Client: My target is a putative pterin-4-alpha-carbinolamine dehydratase: MSEQLTAEAINAALADLPDWKYLEGLVTVYKTSTAADALALIAAIGRIAEEQNHHPDLEWRYNRVFLRYVSHDAGGQVTQRDLAAAKAVSETTAGKGATAQPERYPAS

The starting minibinder is: MRLTPSAEQERRGDRVRLTIFLRDDDGEEYRLDLELKSSSNFGMNLRVRDYDDDDKAYRIRIRYDADDDRFRVRVYDDDDN

In silico complex, binder last:
Amino acid sequence: MSEQLTAEAINAALADLPDWKYLEGLVTVYKTSTAADALALIAAIGRIAEEQNHHPDLEWRYNRVFLRYVSHDAGGQVTQRDLAAAKAVSETTAGKGATAQPERYPAS
Amino acid sequence: MRLTPSAEQERRGDRVRLTIFLRDDDGEEYRLDLELKSSSNFGMNLRVRDYDDDDKAYRIRIRYDADDDRFRVRVYDDDDN
């Protein structure tokens, strides 16, 4: 079953997930060329969330998509489900011209 | 910025194809295409940040209405609820 991950385990996994950072969850920001492209990306993320039955917190601002994955049934901690979701999102965005800017996800 | 939602939906077996159109007050129209399971527990929120004003946000809430067997899309101010 899914288990709570230590910060050390999360940071080790993030070495393979350069799109994401650990900030009270797994977070990133995708920048696209147009607002329509950002909405198309949100639709693709929604498809992944439906397939995995695991949904991120989503925010859209023009040509940017803000994402946060946490496992609420694990007390708001990051689990393997969050890592798998982040990986799937990174894979679906890789050929679509979106740029990951995890440093731009707001700390508060 | 003011978003006016409209939606079209078509059932595809145990899922519904939901196309959401968002029109702003400049007449620009945006399209979000979703395929969703029609579960009474379904709830999706998308926060929208105003491009010109970092302090203003909206929430697009998508819920399944079991009584009418359709999804409903509503837009709320996220600073007043």
């Amino acid at each position: 079953m899914s288990e709570q991950l230590t910060a050390e385990a999360i940071n080790a996994a993030l070495a393979d997930l350069p799109d994401w950072k650990y900030l009270e969850g797994l977070v990133t920001v995708y920048k696209t060329s147009t607002a329509a492209d950002a909405l198309a990306l949100i639709a693709a993320i929604g498809r992944i969330a439906e397939e995995q039955n695991h949904h991120p917190d989503l925010e859209w601002r023009y040509n940017r998509v803000f994402l946060r994955y946490v496992s609420h049934d694990a007390g708001g901690q990051v689990t393997q489900r969050d890592l798998a979701a982040a990986k799937a999102v990174s894979e679906t965005t890789a050929g679509k011209g979106a740029t990951a800017q995890p440093e731009r996800y707001p700390a508060s | 910025m003011r978003l006016t939602p409209s939606a079209e939906q078509e059932r595809r077996g145990d899922r519904v194809r939901l196309t959401i159109f968002l029109r702003d007050d400049d007449g620009e129209e945006y399209r979000l295409d979703l395929e969703l399971k029609s579960s009474s527990n379904f709830g999706m929120n998308l926060r929208v940040r105003d491009y010109d004003d970092d302090d203003k946000a909206y929430r697009i809430r998508i819920r399944y209405d079991a009584d009418d067997d359709r999804f409903r899309v509503r837009v709320y101010d996220d600073d007043d609820n």

How does it sit on the target?

Consultant: Every structure and binding outcome here is a prediction from modelling, with nothing measured. The binder's fourth strand pairs with a target strand: binder Arg47 makes backbone hydrogen bonds with target Leu58 and Trp60, and binder Arg49 with Trp60. Both arginines form salt bridges with target Glu59, while binder Leu46 and Val48 pack alongside. On the binder's third strand, Tyr30, Leu32, Leu34 and Leu36 lie along a target helix, from Ala35 to Glu50. Nearby, a binder loop carrying Tyr51 and Asp54 meets target Arg61 and Tyr62.

Client: Does changing binder Glu35 to Asn, Arg49 to Glu and Asp50 to Tyr weaken the interaction?

Consultant: Yes, the predicted interaction is far weaker, with no reliable pose. Binder Glu35 has no steady contact and Asp50 only grazes target Arg61, but Arg49 pairs with target Glu59. Reversing that charge is the likeliest cause, though this variant doesn't isolate it.

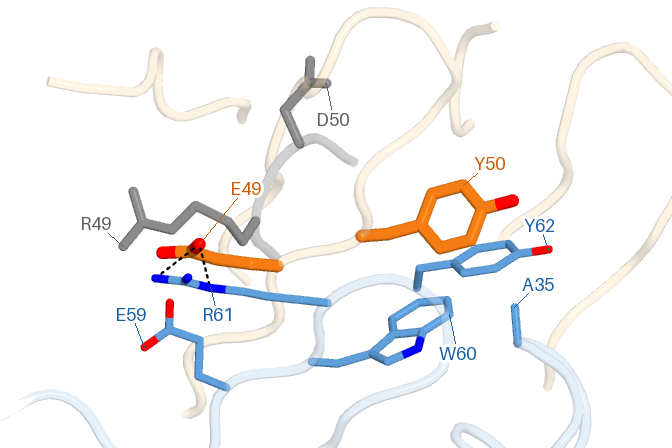
Binder Arg49 to Glu and Asp50 to Tyr near target Glu59 and Arg61, with old side chains gray, new ones orange and target residues blue. The close-ups each come from a single predicted structure, whose polar contacts are dashed; a bond that most other predictions lack is treated as absent in the text.

Client: Any binding penalty from binder Asp33 to Val?

Consultant: None; it's a predicted bonus, and this becomes the baseline, the design that further replacements build on. Either residue only brushes target Ala43, so direct contact doesn't explain the gain. Valine suits strands better than aspartate and may steady the third strand. Elsewhere, binder Asp50 gains a backbone hydrogen bond to target Arg61.

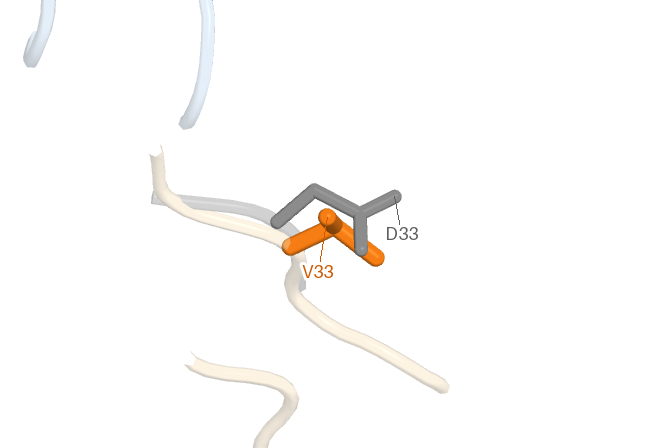
Binder Asp33 to Val, with no target residue close enough to draw.

Client: Would binder Leu46 to Trp with Asp52 to Ile be worth keeping?

Consultant: No, predicted binding declines sharply, and the binder's placement becomes uncertain. Its Leu46 fits against target Ile42, Leu58 and Glu59, where tryptophan may be too bulky. Binder Asp52 hardly reaches target Arg61, but removing that loop charge could contribute.

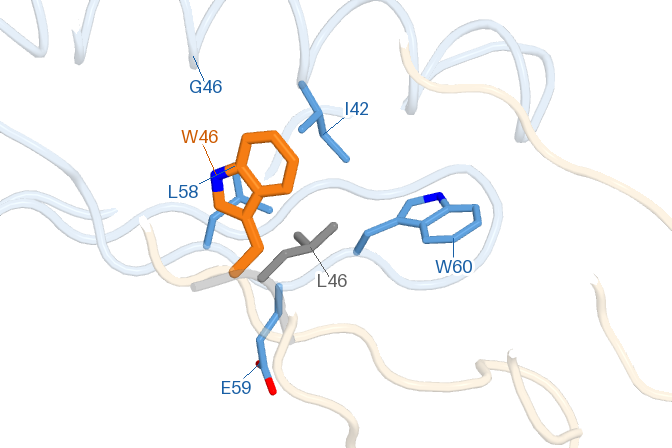
Binder Leu46 to Trp among target Ile42, Leu58 and Glu59.

Client: Is changing binder Leu22 to Glu, Tyr30 to Ile and Leu34 to Met bad news for binding?

Consultant: Yes, very bad news in the prediction, which finds no convincing complex. Binder Leu22 and Tyr30 both cover target Leu39, and binder Leu34 covers target Ala43. Adding a charge and removing a ring probably suit this nonpolar surface poorly, but the effects can't be separated.

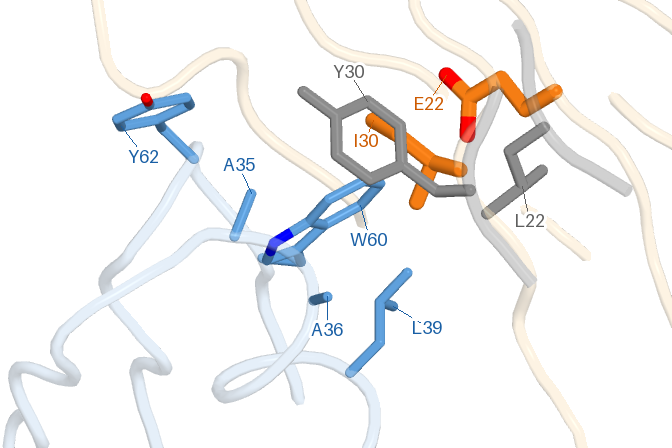
Binder Tyr30 to Ile and Leu22 to Glu, overlaid on the earlier pose near target Leu39 and Trp60.

Client: Does binder Leu34 to Tyr weaken the interaction?

Consultant: Yes, it weakens the modelled interaction. Tyrosine keeps leucine's contact with target Ala43 and extends to target Gly46 and Arg47, while binder Tyr30 picks up target Ala36. The added contacts don't explain the decline; perhaps the larger ring sits awkwardly against the helix.

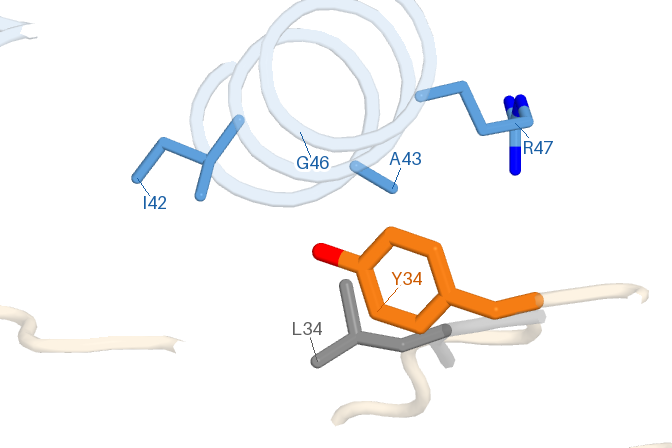
Binder Leu34 to Tyr beside target Ala43, Gly46 and Arg47.

Client: Any penalty from binder Arg49 to Glu alone?

Consultant: Yes, a large predicted penalty, leaving no dependable pose. The arginine lies against target Glu59 and Arg61 and forms a salt bridge with Glu59. Glutamate could in principle keep the backbone bond to target Trp60, so I infer that the side chain matters, with attraction turning into repulsion.

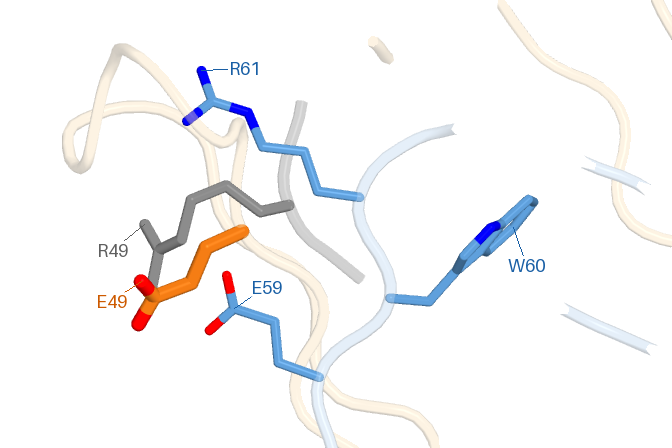
Binder Arg49 to Glu, overlaid on the earlier pose beside target Glu59, Trp60 and Arg61.

Client: Would binder Val33 to Met, Leu34 to Ala and Arg49 to Met be worth adopting together?

Consultant: No, computed binding falls steeply, and no clear docking emerges. Binder position 33 is marginal to the interface, but Ala34 offers less to pack against target Ala43, and binder Met49 cannot form a salt bridge with target Glu59. Either loss could matter.

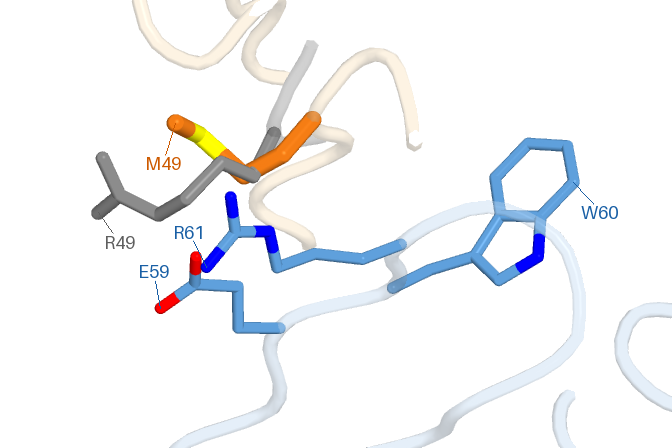
Binder Arg49 to Met beside target Glu59, Trp60 and Arg61.

Client: Is a variant with binder Tyr30 to Leu, Leu34 to Arg and Glu35 to Gln bad news?

Consultant: Yes, it is expected to bind far worse, and its position is unresolved. Leucine may not span target Ala35, Leu39 and Trp60 as the tyrosine does, and arginine brings charge beside nonpolar target Ala43. Binder Glu35 only skims target Glu50, making it a weaker suspect.

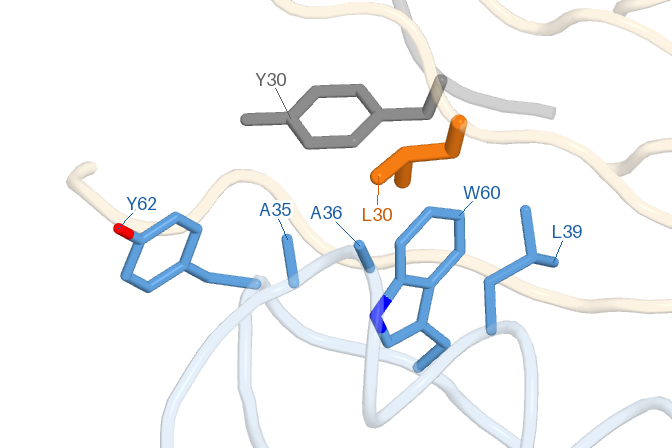
Binder Tyr30 to Leu near target Ala35, Leu39 and Trp60.

Client: Does binder Tyr30 to Ile with Ser40 to His loosen the interaction?

Consultant: Yes, greatly, in a prediction that cannot place the binder with confidence. Its Ser40 sits in a loop, scarcely meeting target Glu50, so suspicion falls on losing the ring against target Leu39 and Trp60. A histidine effect remains possible.

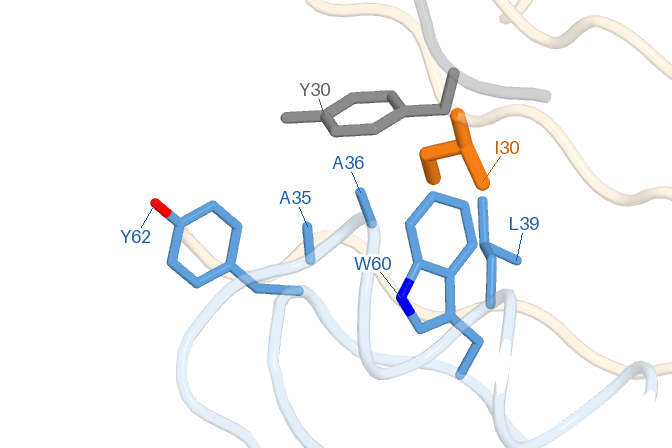
Binder Tyr30 to Ile, overlaid on the earlier pose near target Ala35, Leu39 and Trp60.

Client: Any cost from binder Tyr30 to Asp, Arg49 to Ala and Asp52 to Phe?

Consultant: Yes, a heavy predicted cost, with no trustworthy pose. Aspartate puts charge at the nonpolar patch around target Leu39, and alanine gives up the salt bridge to target Glu59. Both plausibly matter more than the peripheral loop replacement.

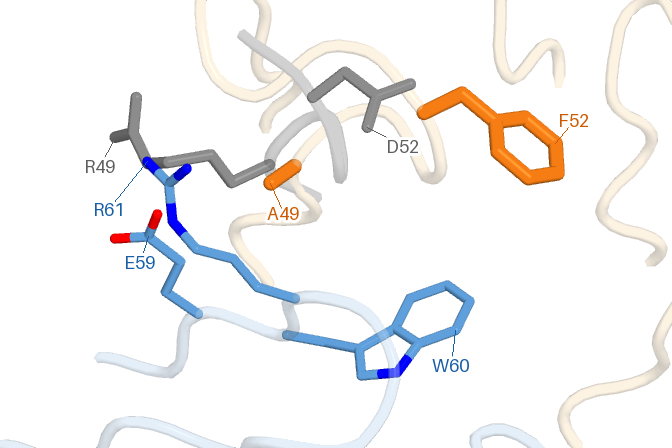
Binder Arg49 to Ala and Asp52 to Phe near target Glu59, Trp60 and Arg61.

Client: Would binder Glu35 to Asp with Tyr51 to Asp be worth keeping?

Consultant: Yes, predicted binding improves, and both join Val33 in the baseline. Binder Asp51 keeps the backbone hydrogen bond to target Arg61 and the packing against Tyr62, and adds a salt bridge with Arg61. That charge pairing is a plausible reason, although binder position 35 also loses its faint touch on target Glu50, and binder Met1 now meets target Tyr62.

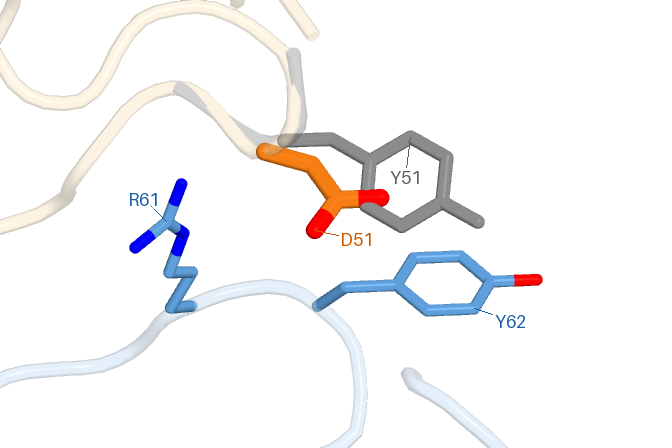
Binder Tyr51 to Asp beside target Arg61 and Tyr62.

Client: Is changing binder Glu10 to Arg, Glu28 to Arg and Leu46 to Ile bad news?

Consultant: Yes, very bad news for modelled binding. Isoleucine keeps target Ile42 and Leu58 but loses Glu59, and binder Met1 and Leu3 lose target Tyr62 and Trp60, respectively. Branching nearer the backbone may spoil the fit. Binder positions 10 and 28 have no steady target contact before or after, though their charge reversals could act indirectly.

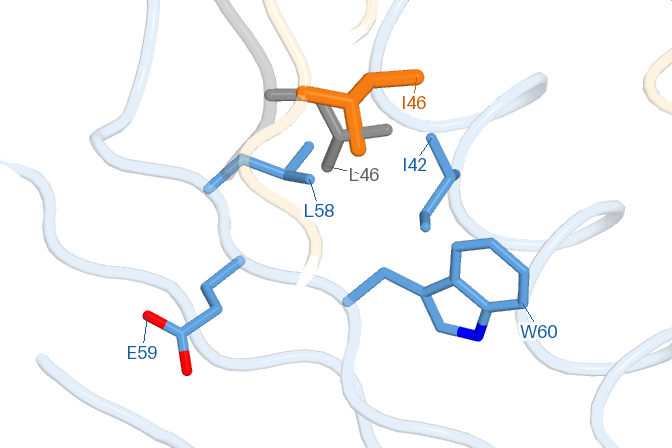
Binder Leu46 to Ile among target Ile42, Leu58 and Glu59.

Client: Do binder Leu32 to Ala, Asn41 to Glu and Asp54 to Glu weaken the interaction?

Consultant: Yes, the prediction is far weaker, without a settled pose. Alanine may leave a gap over target Ile42 and Ala43, and lengthening binder Asp54 could disturb its salt bridge with target Arg61. Binder Asn41 only grazes target Asn53. No single replacement can be blamed.

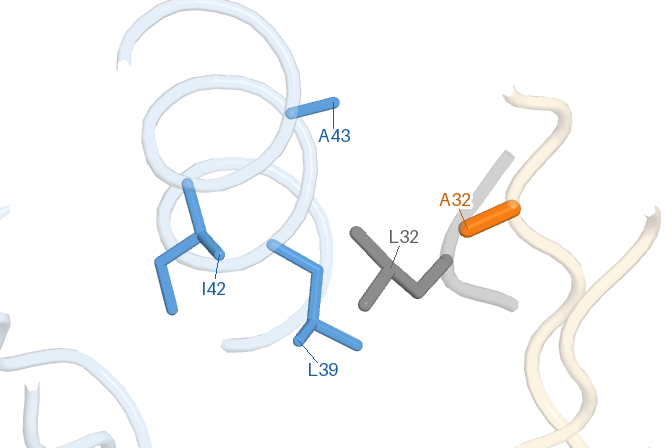
Binder Leu32 to Ala, overlaid on the earlier pose near target Leu39, Ile42 and Ala43.

Client: Any penalty from binder Leu32 to Asn, Val48 to Glu and Arg49 to Ser?

Consultant: Yes, a severe computed penalty, and no credible complex. Polar groups replace nonpolar ones facing target Ile42, Ala43 and Trp60, while serine lacks the charge to pair with target Glu59. Burying polar groups without partners is generally costly, which may compound the lost salt bridge.

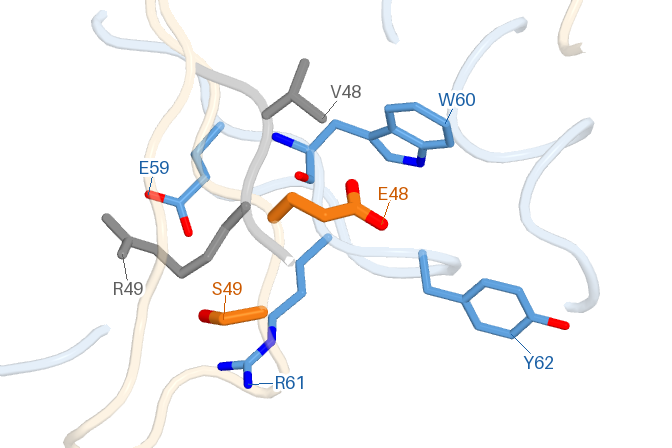
Binder Arg49 to Ser and Val48 to Glu, overlaid on the earlier pose near target Glu59 and Trp60.

Client: Would binder Leu3 to Ile, Phe42 to Tyr and Asp51 to Asn be worth adopting?

Consultant: Yes, predicted binding improves, and all three enter the baseline. Binder Tyr42 rests against target His55, whereas the phenylalanine meets target Glu50, and binder Met44 gains target Ile42. Binder Asn51 gives up the salt bridge with target Arg61 but keeps its other contacts. Binder positions 1, 3 and 43 also lose their respective contacts with target Tyr62, Trp60 and His55. The new packing may outweigh these losses, but no replacement earns the credit alone.

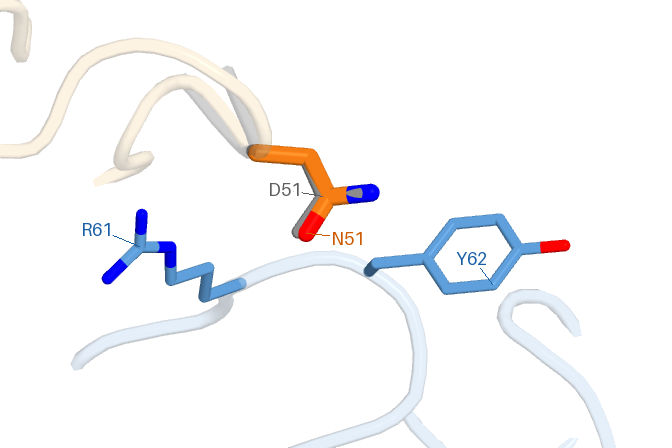
Binder Asp51 to Asn beside target Arg61 and Tyr62.

Client: Is binder Met44 to His with Leu46 to Ile bad news?

Consultant: Yes, it's bad news for predicted binding. Both fourth-strand positions lose target Ile42: histidine meets target Gly46 and His55 instead, and isoleucine retains only target Leu58. Binder Arg15 also loses a salt bridge with target Glu50. Binder Leu32 and Leu36 gain contacts on the helix, apparently too little to compensate.

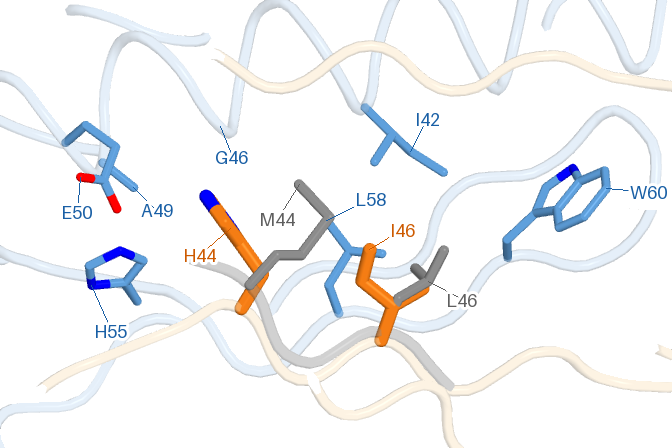
Binder Met44 to His and Leu46 to Ile near target Ile42, Gly46, His55 and Leu58.

Client: Do binder Met44 to His, Asp54 to Pro and Tyr64 to Trp weaken the interaction?

Consultant: Yes, the modelled interaction weakens. Histidine trades target Ile42 for packing and a hydrogen bond with target His55, proline loses the salt bridge to target Arg61, and binder position 64 still has no steady contact. Elsewhere, binder Arg15, Leu34 and Leu46 lose helix contacts while Leu32, Leu36 and Lys37 gain some. The lost salt bridges and packing may outweigh the additions.

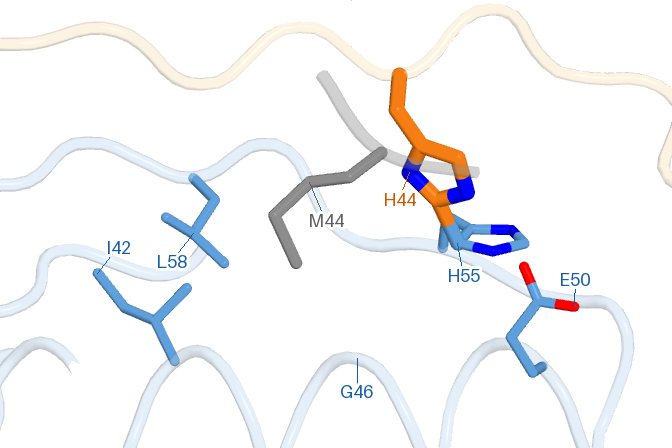
Binder Met44 to His near target Ile42, Glu50 and His55.

Client: Which design comes out best overall?

Consultant: The one carrying binder Leu3 to Ile, Asp33 to Val, Glu35 to Asp, Phe42 to Tyr and Tyr51 to Asn. It is predicted to bind far better than the start, with a confidently modelled interface.

Its sequence is: MRITPSAEQERRGDRVRLTIFLRDDDGEEYRLVLDLKSSSNYGMNLRVRDNDDDDKAYRIRIRYDADDDRFRVRVYDDDDN

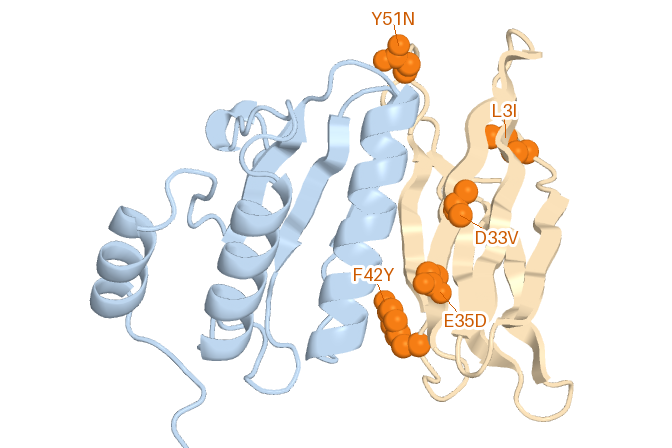
The final complex, with the target pale blue, the binder pale orange and side chains that differ from the start as orange spheres.

Client: What does this target want from a binder?

Consultant: The predictions favor a strand paired with the backbone of target Leu58 and Trp60, with a positive side chain, binder Arg49, beside target Glu59. They also favor fitted nonpolar packing: binder Tyr30's ring over target Ala35, Leu39 and Trp60, binder Leu32 and Leu34 along the helix, binder Met44 and Leu46 against target Ile42, and binder Val48 on target Trp60. Much of that evidence comes from combined replacements.

Around this core, they favor strand-friendly Val33 in the binder. The best design also sets binder Tyr42 against target His55, binder Arg15 against target Glu50, and binder Asn51 and Asp54 against target Arg61, with no charge required at binder position 51.

The clearest things to avoid in the binder are glutamate at 49 and tyrosine at 34, each predicted to hurt alone. More tentatively, avoid removing the ring at 30, reshaping Leu46, or putting small or polar side chains into the nonpolar core.